# A nanobody against a bacterial DUF1801 domain-containing protein

The starting design was a nanobody (VHH) that lay across a helix of a bacterial DUF1801 domain-containing protein and reached along the loop beyond it. All structures and outcomes here were computed, so every statement about binding is a prediction.

Target: MQRKLDSPEAYRKAVPEHQKELFEKVRAAIFEAVPEIEEINEFGMLGYPGLANLAAQKHHVSLYVLPEILAKHKDRFPGTSCGKSCLRFKKADQADSEKLVKLLKEVRKTRLARE

Starting nanobody: QVQLQESGGGLVQPGGSLRLSCAASGSIREIVLMGWYRQTPGNQRELVATIILGRIIRYADSLKGRFTISRENAENTVYLQMNSLKPEDTAIYYCKYIAFRDPRRVAEYWGQGTQVTVSS

Numbering runs sequentially along each chain and follows no antibody scheme. The binder's CDR2 lay along the helix, between target Lys20 and Ala28, while Val32 of CDR1 and Ile98, Phe100 and Val106 of CDR3 gathered around target Phe31. The rest of CDR3 followed the target from Pro35 to Glu39. Each candidate was made from the incumbent, the best design up to that point, and compared with it.

## The helix face and its flanks

With Leu53→Ala + Val106→Gly, predicted binding improved over the starting design. Leu53 had rested against target Lys20 and Glu24, and alanine kept only Glu24. Val106 had leaned on target Phe31, whereas glycine merely grazed it and the loop from Pro35 to Ile37. Binder Arg105 gained a hydrogen bond to the backbone of target Glu36, though binder Arg55 lost its salt bridge to Glu21. Less bulk may have let CDR3 settle against the loop, but the two changes were never separated. Both went into the new incumbent.

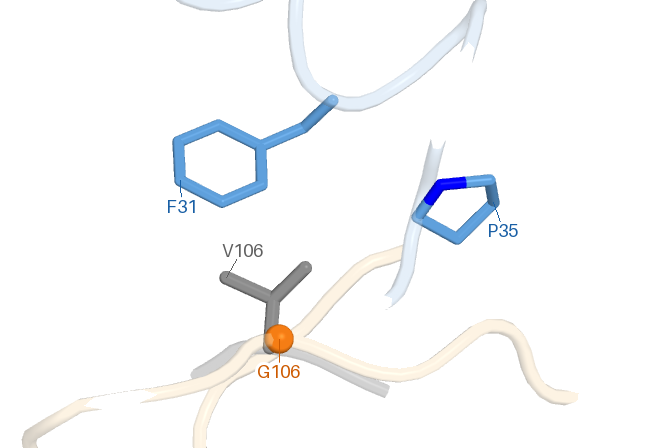
Val106→Gly beside target Phe31 and Pro35, with the old side chain gray, the new one orange and target residues blue. Only one of the repeated predictions is pictured each time, with dashes for its possible hydrogen bonds; only those that persist from model to model count as bonds in the text.

Within the binder, Val32→Thr sharply decreased predicted affinity. Valine had sat against target Ala28 and Phe31, and with threonine the complex could no longer be modelled confidently. The two side chains are nearly the same shape, so the likely cost was burying a hydroxyl against a nonpolar patch.

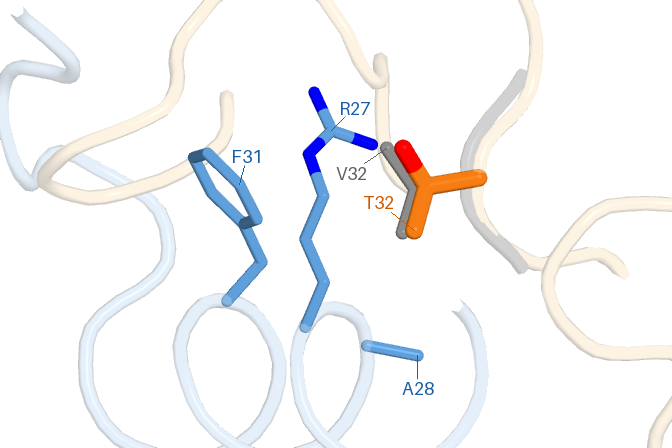
Val32→Thr, laid onto the earlier pose, with target Arg27, Ala28 and Phe31.

The computed verdict on Ile56→Thr + Arg58→Lys was reduced binding. Ile56 had lain against target Glu21 and Lys25, whose side chains offer greasy stems beneath their charges, and threonine hardly reached them. Arg58 had formed a salt bridge with target Glu32 and touched Ser97, while lysine paired with target Glu98 instead. The new bridge apparently did not repay these losses, and the incumbent stood.

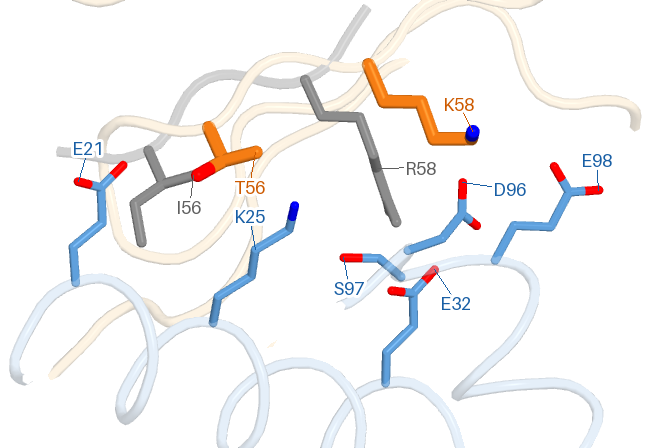
Ile56→Thr + Arg58→Lys among target Glu21, Lys25, Glu32, Ser97 and Glu98.

There was reason to expect that Val32→Asp made binding far weaker. No reliable pose emerged. Aspartate would have to shed its water to take valine's place against target Ala28 and Phe31, neither of which can compensate a charge.

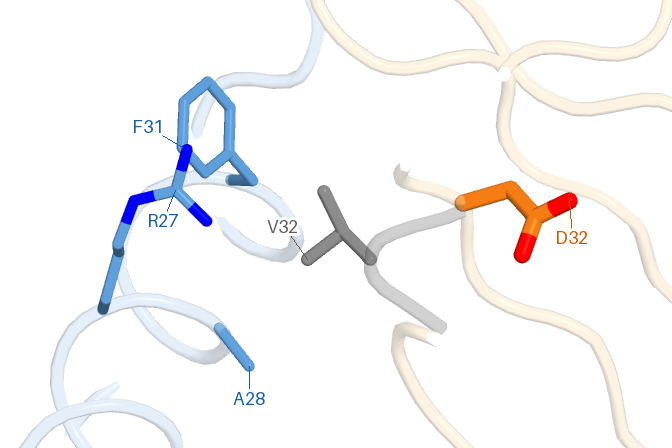
Val32→Asp beside target Arg27, Ala28 and Phe31.

## CDR3 and its CDR1 neighbour

For Leu33→Arg + Ala107→Val, predicted binding deteriorated severely relative to the incumbent. Leu33 had contacted target Glu32, and Ala107 had just brushed target Pro35. Arginine near a glutamate looks attractive, yet the model could not place this candidate with confidence. The long charged chain or the branched valine may have fitted poorly, and the pair did not reveal which.

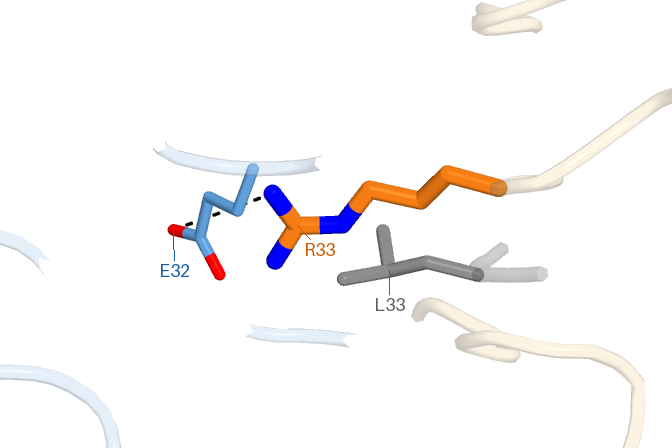
Leu33→Arg beside target Glu32.

Together, Gly106→Leu + Glu108→Val greatly lowered the binder's computed affinity, leaving its position uncertain. Gly106 had skimmed target Phe31 and the following loop, and Glu108 had rested on target Pro35. Leucine may have crowded that narrow space, although valine had been accommodated there in the starting design, and the loss of Glu108 could equally have mattered.

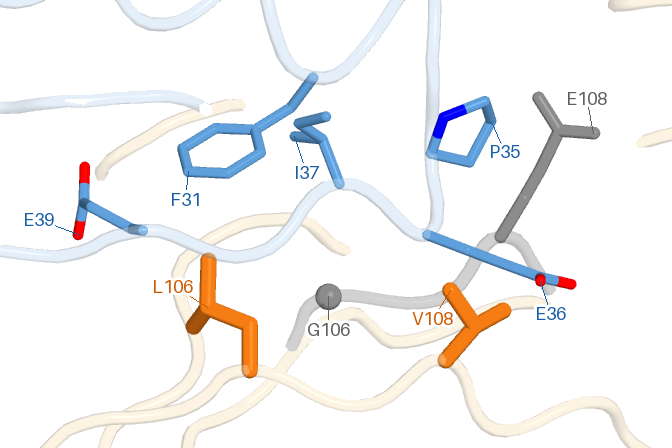
Gly106→Leu + Glu108→Val near target Phe31, Pro35, Glu36, Ile37 and Glu39.

The prediction for Phe100→Trp was much reduced binding. Phe100 had packed against target Phe31, and tryptophan gave no trustworthy complex. Since both are aromatic, I would suspect that the larger indole did not fit a space suited to a single ring.

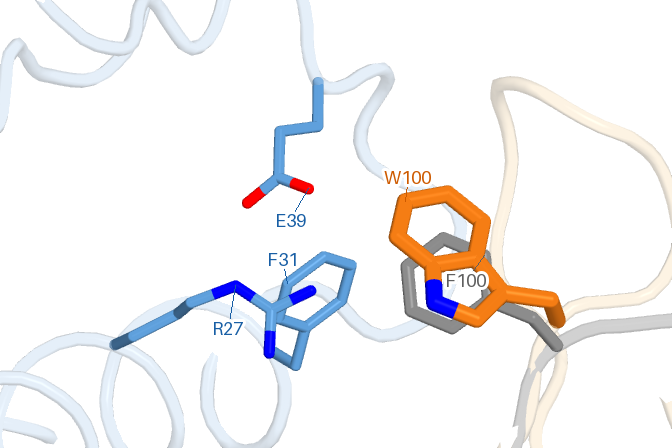
Phe100→Trp with target Arg27, Phe31 and Glu39.

## The far end of CDR2

Ile56→Arg + Arg58→Lys was expected to make binding much weaker. The incumbent's contacts, Ile56 with target Glu21 and Lys25 and Arg58 with target Glu32 and Ser97, gave way to an unresolved pose. An arginine at 56 might pair with Glu21, but it would also face the positive Lys25, and its effect could not be separated from that of the lysine at 58.

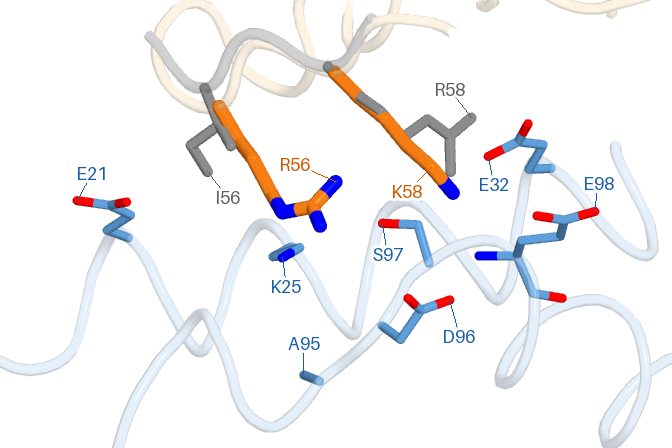
Ile56→Arg + Arg58→Lys, laid onto the earlier pose, near target Glu21, Lys25, Glu32, Ser97 and Glu98.

With Arg58→Lys alone, predicted binding fell steeply, again without a dependable pose. Positive charge was therefore not enough. Arginine's longer reach and flat guanidinium probably suited target Glu32 and Ser97 better. The contacts do not explain why the same lysine had done less harm alongside Thr56.

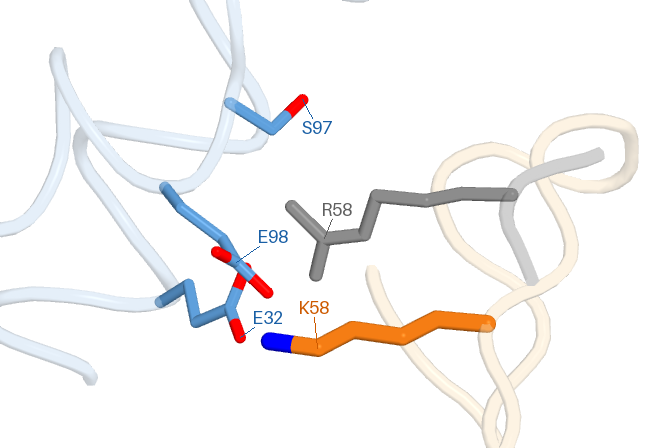
Arg58→Lys with target Glu32, Ser97 and Glu98.

## The rim at CDR1 and the CDR2 turn

In the binder's CDR1, Glu30→Lys greatly increased predicted affinity. Glu30 had made salt bridges with target Arg12 and Arg27, but had also sat close to the like charge of target Glu24. Lysine gave up both bridges and formed one with target Glu9.

Other contacts moved too. Binder Arg55 paired with target Glu17, Phe100 reached target Glu39, and Gly106 made a backbone-to-backbone hydrogen bond with target Ile37, while Arg105 lost its hydrogen bond to Glu36 and a salt bridge to Glu38. Relieving repulsion on this glutamate-rich face may have let the whole binder seat better, which a tally of salt bridges would have missed. This candidate became the incumbent.

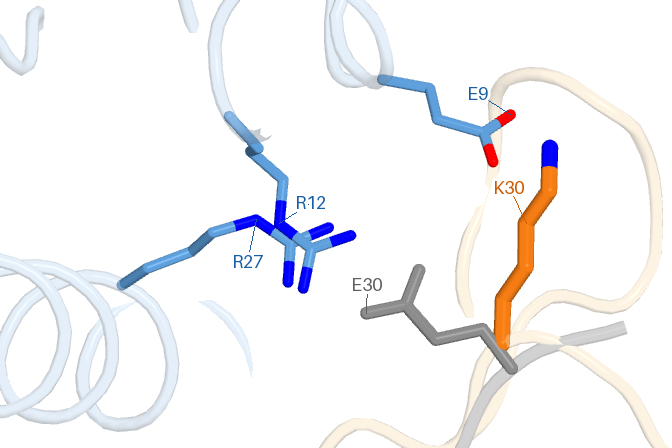
Glu30→Lys with target Glu9, Arg12 and Arg27.

The modelled verdict on Gly54→Tyr was greatly reduced binding. Neither residue held a steady contact with the target, yet the pose shifted. Binder Leu33 left target Glu32, Phe100 left Glu39, and Gly106 lost its backbone bond to Ile37. The effect was presumably indirect, perhaps because this turn needs a backbone conformation that glycine adopts easily.

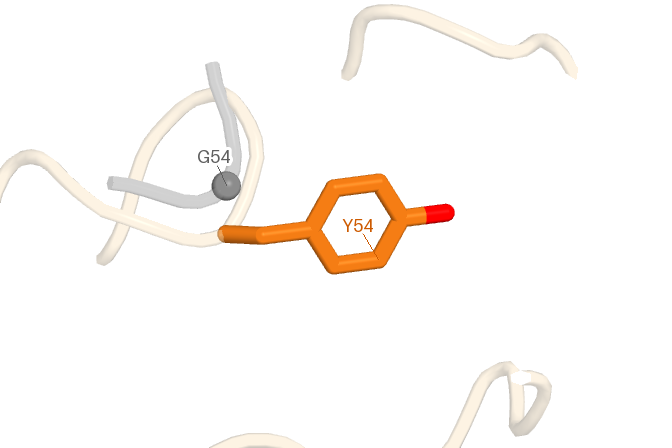
Gly54→Tyr, with the old binder laid onto the new pose and no target residue close enough to be drawn.

## The CDR3 backbone

There were grounds to expect far weaker binding from Ala107→Pro. In the incumbent, Ala107 made a backbone hydrogen bond with target Pro35, and the candidate found no convincing pose. Proline has no amide hydrogen to donate and restricts the chain, so it probably broke this pairing.

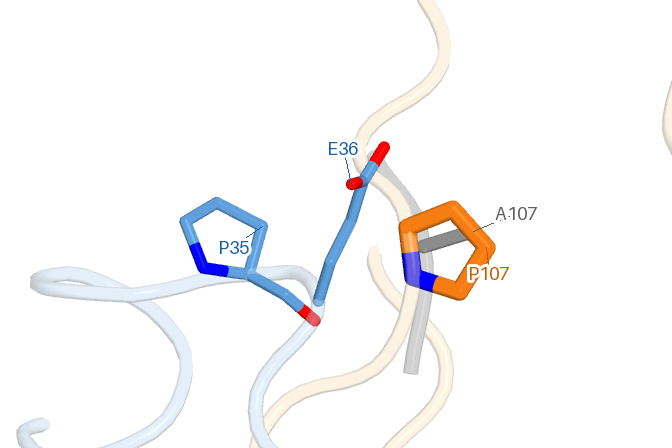
Ala107→Pro, laid onto the earlier pose, beside target Pro35 and Glu36.

For Arg105→Lys + Gly106→Asp, computed binding deteriorated drastically and the complex became ill defined. Arg105 had lain against target Glu38, and Gly106 had bonded to the backbone of target Ile37. Aspartate would bring bulk and negative charge to a close approach flanked by target Glu36 and Glu38. That makes it a plausible cause, though the lysine may have contributed.

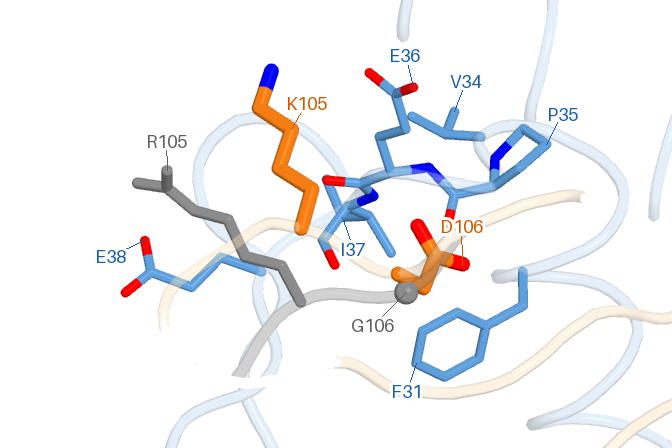
Arg105→Lys + Gly106→Asp, laid onto the earlier pose, near target Phe31 and the stretch from Val34 to Glu38.

## Along the target helix

The Val32→Phe change cut the binder's predicted affinity heavily, and no pose was well supported. Phenylalanine kept the nonpolar character suited to target Ala28 and Phe31 but added considerable volume. Taken with threonine and aspartate, this suggested a site that selects for size as well as hydrophobicity.

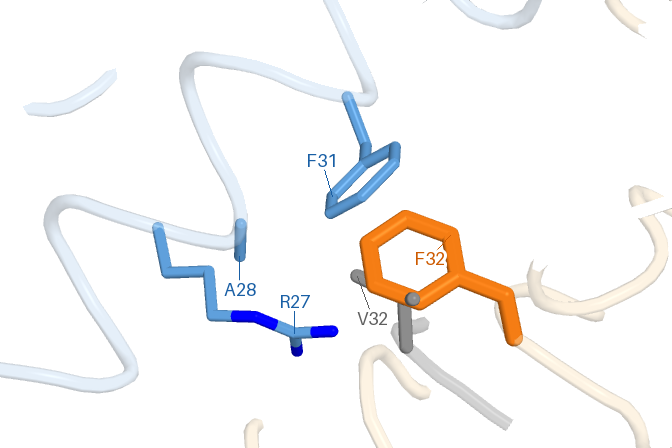
Val32→Phe beside target Arg27, Ala28 and Phe31.

The computed verdict on Arg55→Trp was improved binding. Arginine's salt bridge with target Glu17 was replaced by packing against target Lys20 and Glu21, and binder Ile52 gained contact with target Glu24. An exposed salt bridge is often worth little in water, whereas a broad indole can cover the aliphatic parts of long charged side chains. That probably explains the gain, and Trp55 was carried into the incumbent.

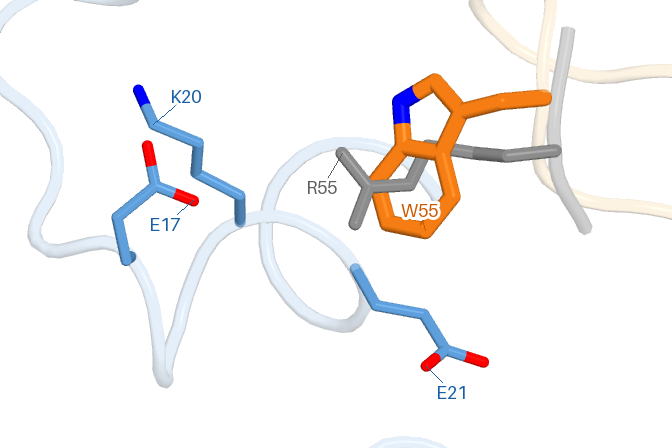
Arg55→Trp with target Glu17, Lys20 and Glu21.

Val32→Tyr + Leu33→Ile was expected to weaken binding greatly. Val32 had fitted against target Ala28 and Phe31, and Leu33 against target Glu32, but the candidate could not be placed reliably. Given the phenylalanine result, tyrosine's bulk could have been enough, so little was learned about isoleucine.

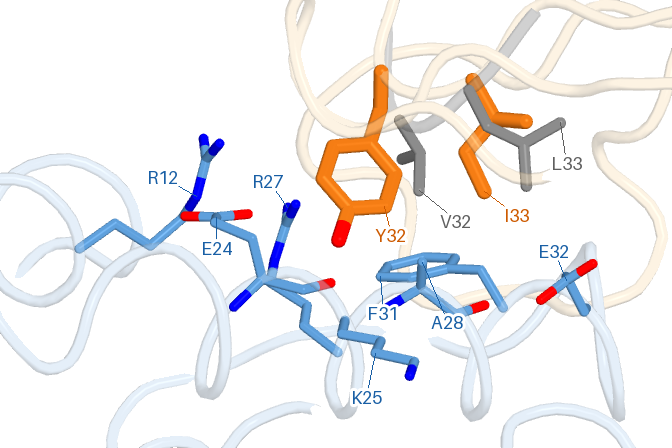
Val32→Tyr + Leu33→Ile, laid onto the earlier pose, near target Arg27, Ala28, Phe31 and Glu32.

With Val32→Trp + Gly106→Tyr, predicted binding dropped far below the incumbent's, and the pose was uncertain. Large rings replaced both the valine against target Ala28 and Phe31 and the glycine bonded to the backbone of target Ile37. Either could have held the surfaces apart, and neither change was kept.

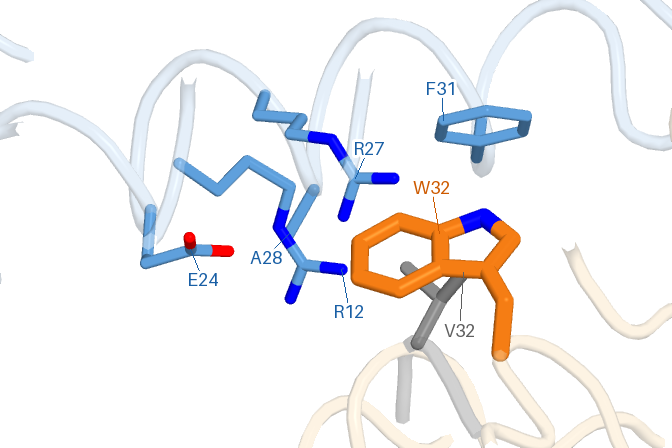
Val32→Trp with target Arg12, Glu24, Arg27, Ala28 and Phe31.

## What the target wants from a binder

The best design carried Glu30→Lys + Leu53→Ala + Arg55→Trp + Val106→Gly. Its interface was modelled with confidence, and it was predicted to bind far better than the starting design.

Final nanobody: QVQLQESGGGLVQPGGSLRLSCAASGSIRKIVLMGWYRQTPGNQRELVATIIAGWIIRYADSLKGRFTISRENAENTVYLQMNSLKPEDTAIYYCKYIAFRDPRRGAEYWGQGTQVTVSS

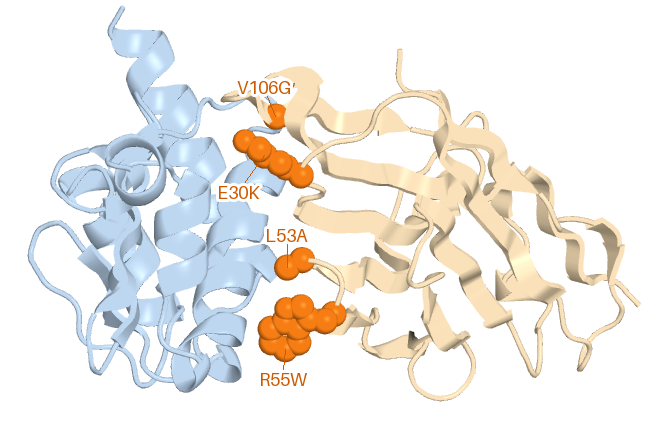
The final complex, with the target pale blue, the binder pale orange and side chains that differ from the start shown as orange spheres.

The predictions favor a closely fitted nonpolar centre over target Ala28 and Phe31, supplied by binder Val32, Ile52, Ile98 and Phe100, with Leu33 alongside on target Glu32. Position 32 suited a small hydrophobic side chain, and every polar, charged or aromatic replacement fared badly. At 100, phenylalanine was preferred to tryptophan.

Along the helix, they favor covering the stems of target Lys20, Glu21 and Glu24 with binder Trp55, Ile56 and Ala53, while keeping glycine at 54. Position 58 did better as arginine than as lysine, and in the final model it hydrogen-bonded to target Ser97. At 30 they favor lysine over glutamate. Its bridge to target Glu9 was not among the final contacts, so removing the negative charge may have mattered more than that pairing.

Beyond the helix, they favor a CDR3 close enough to pair backbones, with binder Arg104, Gly106 and Ala107 bonding to target Glu39, Ile37 and Pro35 respectively. Arg104 also formed a salt bridge with target Glu38, and Glu108 rested on Pro35. The features to avoid are polarity or extra bulk at the centre, an acidic side chain near target Glu24, proline at 107 and, on the less certain evidence of paired changes, large or acidic side chains at 106.